Substitutions in a minibinder against a Symbiodiniaceae ubiquitin-like domain-containing protein

The target was a ubiquitin-like domain-containing protein from Symbiodiniaceae, possibly a single domain of it.

Target sequence: MSTDLVRVTNLAGTVIVELQPVPGTLRELKAEVEKASGIPVALQKLVKGGDVLEELELGSEGFEAICVKDETPMFTWDTMNPDIEQLQIEGSVIRSPDLHSDYVNVLTQEPIQKGIHYYEFVLHKVGDEQWCGVTMSPEMAGRRYSGRSLDAWCYYVAMWGVEVAPAEASGMARVPCTHRERNVINMLVDGDKRIVAFALEGRVQGACKIPGEEPLYVLTHMDTKLDHVELRKPMLEDAPAEALHALSGALLDIK

Starting binder sequence: MTPYELMIQTFESHLNEIYAKHKKTGDVEKFLEDVEKLVNKFLDGADTVMHIKGHGLDHPEVVSFLEKMIALVIEKIKEFLQ

Here is the predicted structure of the unmutated complex.
Amino acid sequence: MSTDLVRVTNLAGTVIVELQPVPGTLRELKAEVEKASGIPVALQKLVKGGDVLEELELGSEGFEAICVKDETPMFTWDTMNPDIEQLQIEGSVIRSPDLHSDYVNVLTQEPIQKGIHYYEFVLHKVGDEQWCGVTMSPEMAGRRYSGRSLDAWCYYVAMWGVEVAPAEASGMARVPCTHRERNVINMLVDGDKRIVAFALEGRVQGACKIPGEEPLYVLTHMDTKLDHVELRKPMLEDAPAEALHALSGALLDIK
Amino acid sequence: MTPYELMIQTFESHLNEIYAKHKKTGDVEKFLEDVEKLVNKFLDGADTVMHIKGHGLDHPEVVSFLEKMIALVIEKIKEFLQ
Repeated sequence: MSTDLVRVTNLAGTVIVELQPVPGTLRELKAEVEKASGIPVALQKLVKGGDVLEELELGSEGFEAICVKDETPMFTWDTMNPDIEQLQIEGSVIRSPDLHSDYVNVLTQEPIQKGIHYYEFVLHKVGDEQWCGVTMSPEMAGRRYSGRSLDAWCYYVAMWGVEVAPAEASGMARVPCTHRERNVINMLVDGDKRIVAFALEGRVQGACKIPGEEPLYVLTHMDTKLDHVELRKPMLEDAPAEALHALSGALLDIK
Repeated sequence: MTPYELMIQTFESHLNEIYAKHKKTGDVEKFLEDVEKLVNKFLDGADTVMHIKGHGLDHPEVVSFLEKMIALVIEKIKEFLQ
């Protein structure tokens, strides 16, 4: 018997889902696509008849759609620093070569806006040490950075077994970490209250208030010794629930 | 192994790579430039570890790290210039 079947395929024509009846909302449809494909809801564009679906109408007949993964970054890197030429930057991913040169600070072009923003630093490889977080000093891009900079609040990871998140007056707290590679560092920023918090594996590592009123920028301090870092900026609704819950609590506990 | 002991092992490894790279070309200026950058990097790293651990410059582990780093640098510069 004919029924209201929806079929979603990838660009190659491989079926991702077939659902009956048609889900009540576009978000419900995208959630099923995520379960089957692993493509996050926030990165999905469902194309029907050449048009991107923006909603599902109640009582819709069945249809076919193509799921396209939209990986357009929600930020751009600031490339004004000439030392960026030492790095390989592809979208949200930064790699450093195996050189013995000074560090290269890479900042986002866009300041962090008002409201709550969620970021992930994927540390695919830490060469010797890595700093990732926020700064209120856009000129940091052209300057050597030490781990005790007064203008930055960063999660620190080093191959010599030290990991620290910003907290307290020094902006640092101590939390043990057993692996320096493939860590996903979760960062939540309150752009209004100027509070930053970091979590690892659903556990808060540190949080602090950032003084002043200057705009904040996302920062990664690239060691030019085979660092491989990826910055992600998912929508809050797409953040891992455990991490978002822990980080939200940490922001509320500051002041 | 302490963080300082791991740091000196890593420093020595990188110093040896810098030596081998520039010894092939004989470029003394580049060798010294790279060594200076490496030293500054590891001084910053040690400063970070000292802050985290609450160590001053008189702490035995810090003194040992600094002495070993200096000794390695002096040795490699002498070897390069021979």

All structures and effects on binding described here were predicted by computation, and none was measured.

The first candidate carried K37H, in the binder's second helix, where the lysine lay against target loop residues S101 and D102. Predicted affinity was essentially unchanged, and the substitution was not kept. The histidine touched the same residues and added hydrogen bonds to them, without evident benefit.

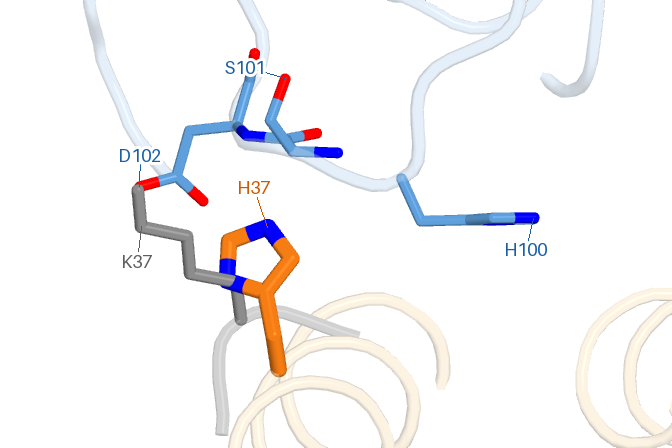
K37H near target H100, S101 and D102, with the old side chain in gray, the new one in orange and target residues in blue. Dashes in these pictures mark polar contacts in a single prediction; a bond that most other predictions lack is treated as absent in the text.

K41Y, one turn along, replaced a lysine that rested against target Y103 and formed salt bridges with D128 and D223. This candidate was predicted to bind far worse and was dropped. It could not be placed reliably on the target, but a bulky, neutral ring would probably be a poor partner for these aspartates.

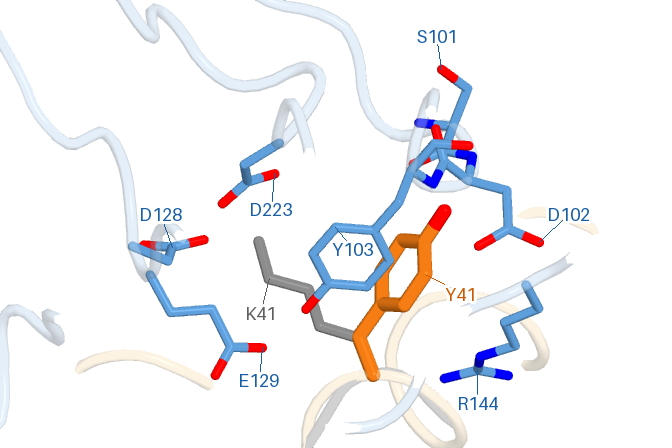
K41Y laid onto the earlier design's pose, with target S101, D102, Y103, D128, E129, R144 and D223.

V49T altered a second-helix valine that only grazed target W160 and V162. Predicted binding held steady, and valine was retained. The similarly sized threonine formed a hydrogen bond to W160, which may only have repaid the cost of taking its hydroxyl out of water.

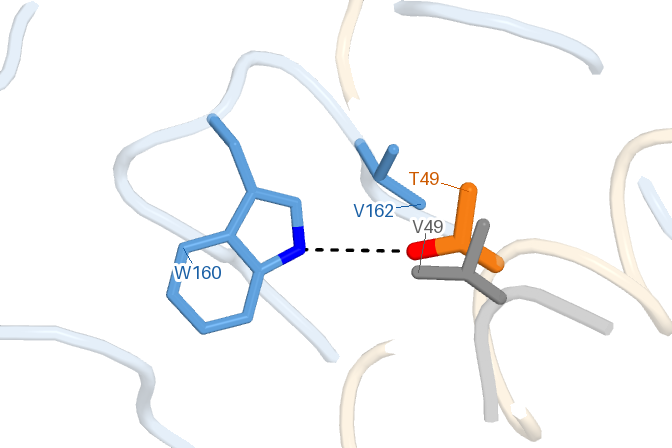
V49T beside target W160 and V162.

P3V replaced the proline at the start of the first helix, which sat against target V162. Predicted affinity decreased sharply, so the proline stayed. The modelled complex was too uncertain to explain the loss, although proline often suits the first turn of a helix better than valine does.

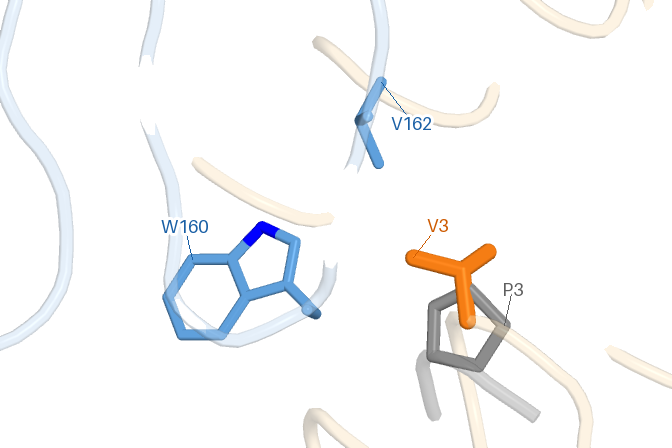
P3V beside target W160 and V162.

G45K added a side chain in the second helix, where glycine had made only slight contact with target E129 and W160. The candidate was predicted to bind better and became the best design so far. The lysine formed salt bridges with target D128, E129 and D223 and lay along W160, while binder K41 gave up its bridge to D128. A long, positively charged side chain appeared to suit this acidic cluster beside an aromatic ring.

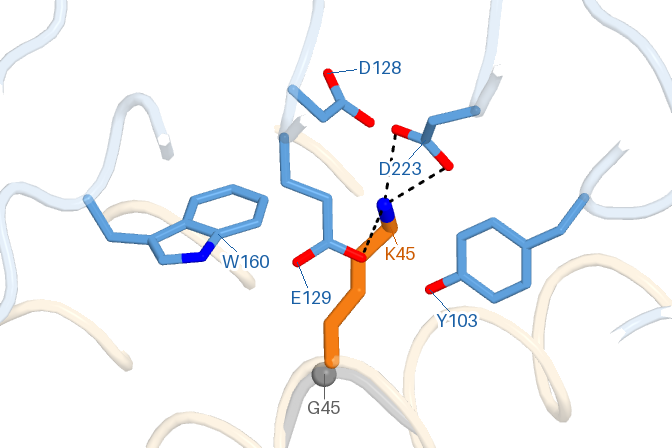
G45K among target Y103, D128, E129, W160 and D223.

M7Q exchanged a first-helix methionine that leaned on target W160. It had little effect on predicted affinity and was set aside. Glutamine maintained the contact, suggesting that a polar side chain of similar length could serve here.

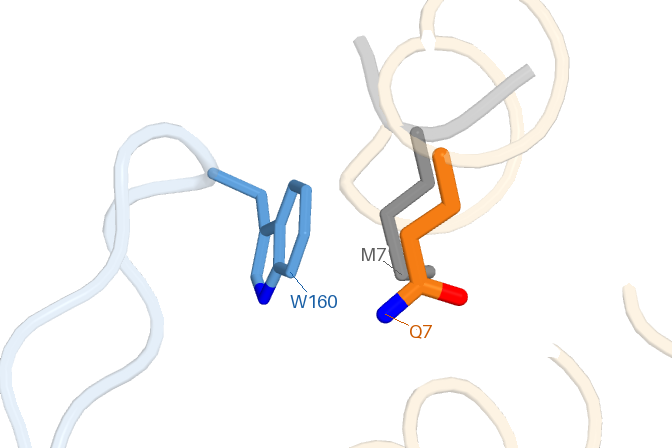
M7Q next to target W160.

H51Q removed a second-helix histidine that hydrogen-bonded to target R148 and contacted A169. Predicted affinity increased, and the substitution was carried forward. The glutamine itself only brushed R148, while binder D47 settled against R148 and K45 against target D128. The gain may have been indirect, as the contacts at position 51 did not explain it.

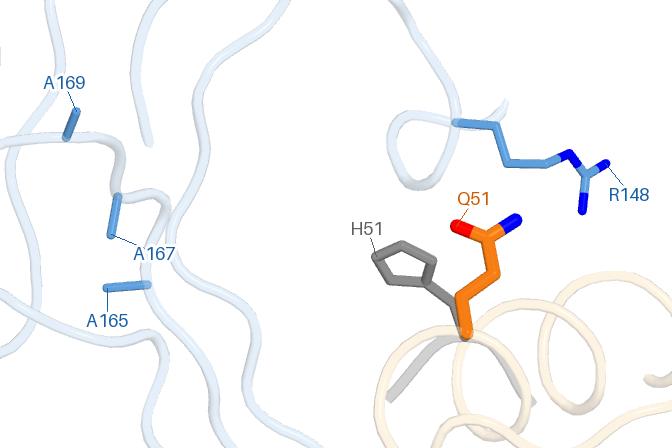
H51Q with target R148, A165, A167 and A169.

H14F replaced a first-helix histidine that lay against target D128 and hydrogen-bonded to it. The substitution was predicted to diminish binding and was rejected. Phenylalanine touched target L99, D128 and T224 but could not form the hydrogen bond, which probably left the aspartate less well satisfied.

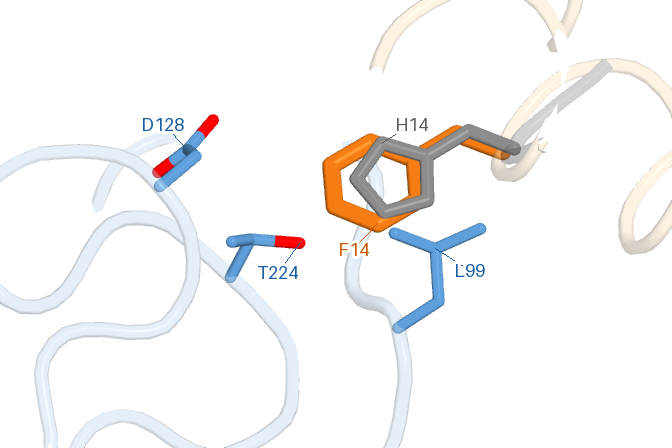
H14F with target L99, D128 and T224.

S13K changed the adjacent serine, which had no persistent contact with the target. The candidate was predicted to bind about as well as the best design so far and was not adopted. The lysine likewise found no partner.

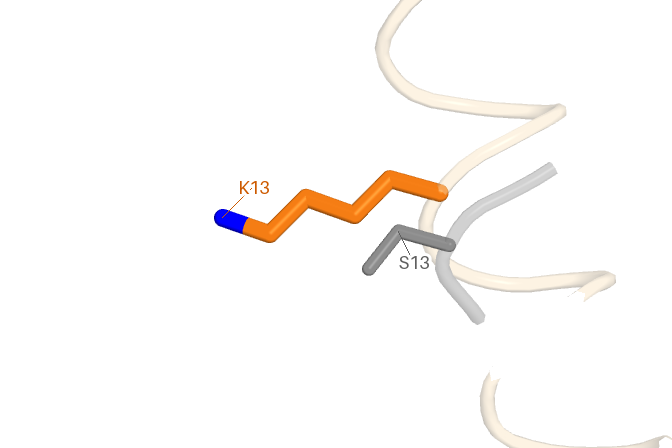
S13K, with no target residue close enough to be drawn.

The next candidate combined A20E in the first helix with L43K, Q51H and K53E in the second. Of the old residues, only Q51 reached the target, lightly touching R148. Together the substitutions were predicted to boost binding, and all four were kept. E53 formed a salt bridge with target R174, the restored H51 grazed M172, and neighboring I52 now rested on M172, while E20 and K43 stayed clear of the target. Reversing the charge near R174 was a plausible contributor, but no substitution could be credited individually.

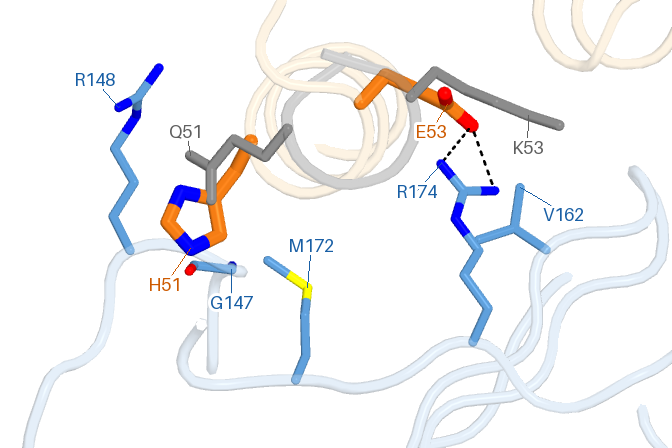
K53E and Q51H with target G147, R148, V162, M172 and R174.

E17F replaced a first-helix glutamate that paired with target K225 but also sat near the like-charged D98. Predicted affinity decreased, and the glutamate was retained. Phenylalanine made only marginal contact with D98, and binder I18 lost its contact with target H100. These losses, with that of the salt bridge, apparently outweighed any relief from repulsion.

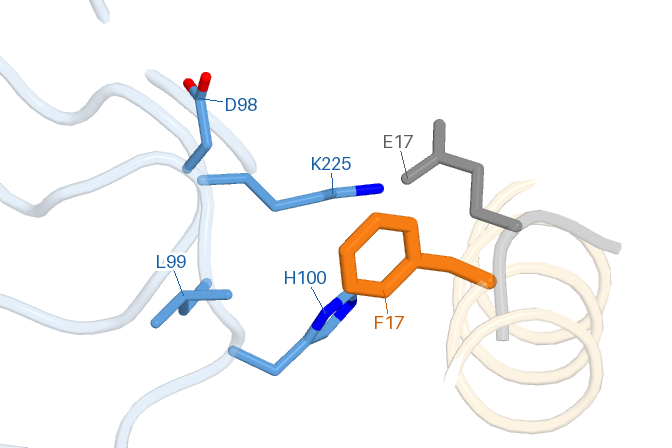
E17F with target D98, L99, H100 and K225.

S64E changed a third-helix serine that lay away from the interface. Predicted binding was about the same, and the substitution was left out. The glutamate also made no lasting contact with the target.

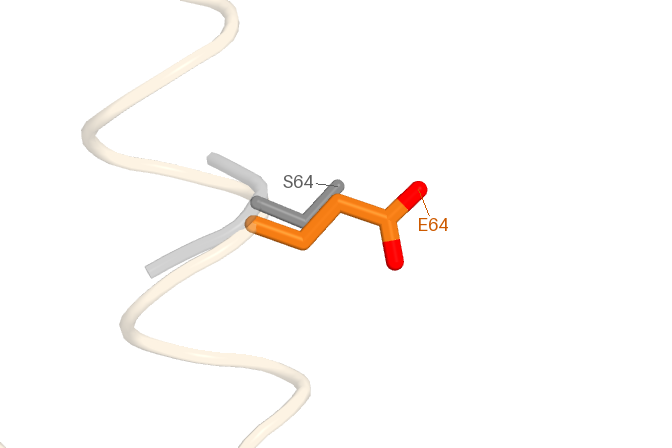
S64E, with no target residue near enough to be shown.

L66F enlarged another third-helix residue that did not engage the target. This made no appreciable difference to predicted affinity, so leucine stayed. The larger ring did not reach the target either.

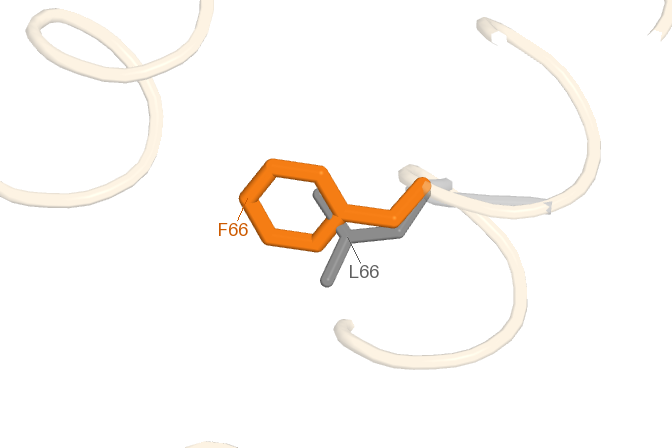
L66F, with no target residue within drawing range.

I52K replaced a second-helix isoleucine nestled against target Y156, V162, V164 and M172. The candidate was predicted to bind worse and was discarded. Lysine still touched both valines and hydrogen-bonded to the backbone of target E163, but it lost Y156 and M172 and lay against R174. A positive charge was probably ill suited to a hydrophobic patch bordered by arginine.

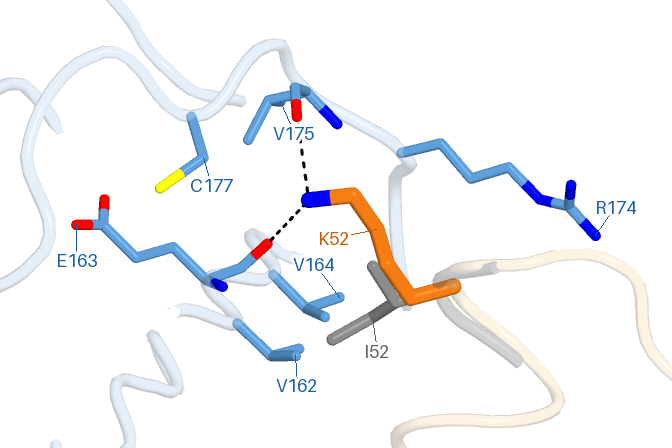
I52K with target V162, E163, V164, R174, V175 and C177, the old binder laid onto the new pose.

Another candidate combined K41L, D47L, V49E and E53K, all in the second helix. K41 had contacted target Y103, hydrogen-bonded to T224 and the S101 backbone, and paired with D223. D47 and E53 had formed salt bridges with target R148 and R174, respectively, and V49 had skimmed W160. The combination was predicted to diminish binding greatly and was not kept. The leucines still touched Y103 and R148, and E49 remained at the edge of W160, but those salt bridges and hydrogen bonds were gone. Binder T48 and I52 also lost some hydrophobic contact. The missing charge pairs probably mattered, although the individual effects could not be separated.

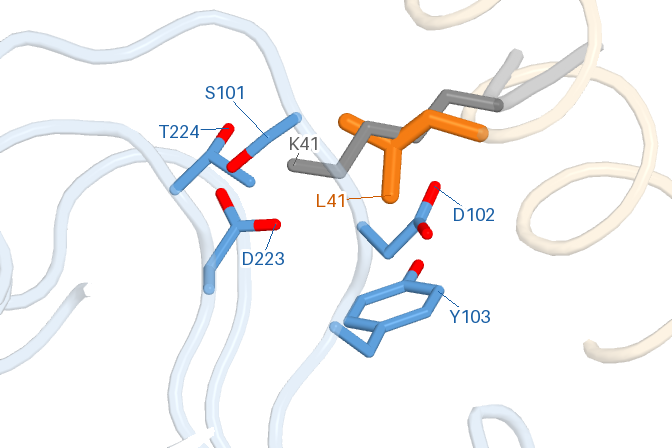
K41L with target S101, D102, Y103, D223 and T224.

K45G removed the lysine that paired with target D128, E129 and D223, lay against W160 and hydrogen-bonded to Y103. Predicted affinity decreased, and the lysine was kept. Glycine made no stable contact, and the return of binder K41 to D128 evidently did not compensate. This agreed with the earlier predicted gain from G45K.

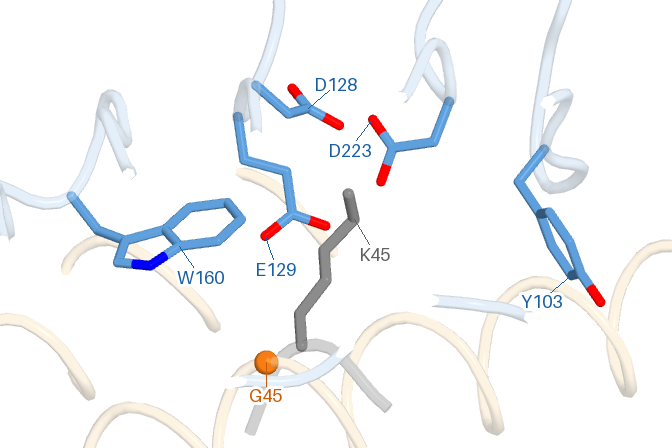
K45G among target Y103, D128, E129, W160 and D223.

The best design overall carried A20E, L43K, G45K and K53E, with position 51 back at its original histidine. It was predicted to bind far better than the starting design, and its interface was modelled with confidence.

Final binder sequence: MTPYELMIQTFESHLNEIYEKHKKTGDVEKFLEDVEKLVNKFKDKADTVMHIEGHGLDHPEVVSFLEKMIALVIEKIKEFLQ

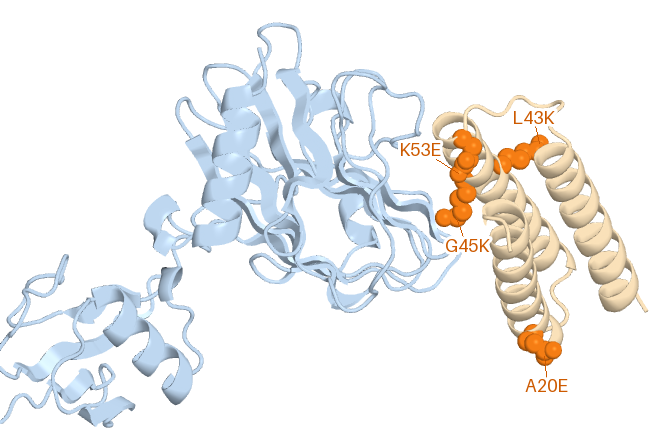
The whole final complex, with the target in pale blue, the binder in pale orange and side chains that differ from the start as orange spheres.

The predictions favored a binder that matched the target's charges through its second helix. Lysines at binder positions 41 and 45 served the acidic cluster of target D128, E129 and D223, with the clearest evidence at position 45. Acidic residues at binder positions 47 and 53 paired with target R148 and R174, although neither was tested alone. In the first helix, the predictions favored a hydrogen-bonding histidine at position 14 facing target D128 and a glutamate at position 17 facing target K225.

Nonpolar contacts completed the modelled interface. Binder P3, L6 and M7 covered target W160, T48 rested on target W131 and Y156, and I52 occupied the patch around target V162 and V164. The predictions disfavored replacing P3 with valine, placing lysine at position 52, returning to glycine at 45, or trading the polar residues at 14, 17 and 41 for the aromatic ones tested. Binder positions 7, 13, 37, 49, 64 and 66 tolerated the single substitutions tried but offered no predicted gain.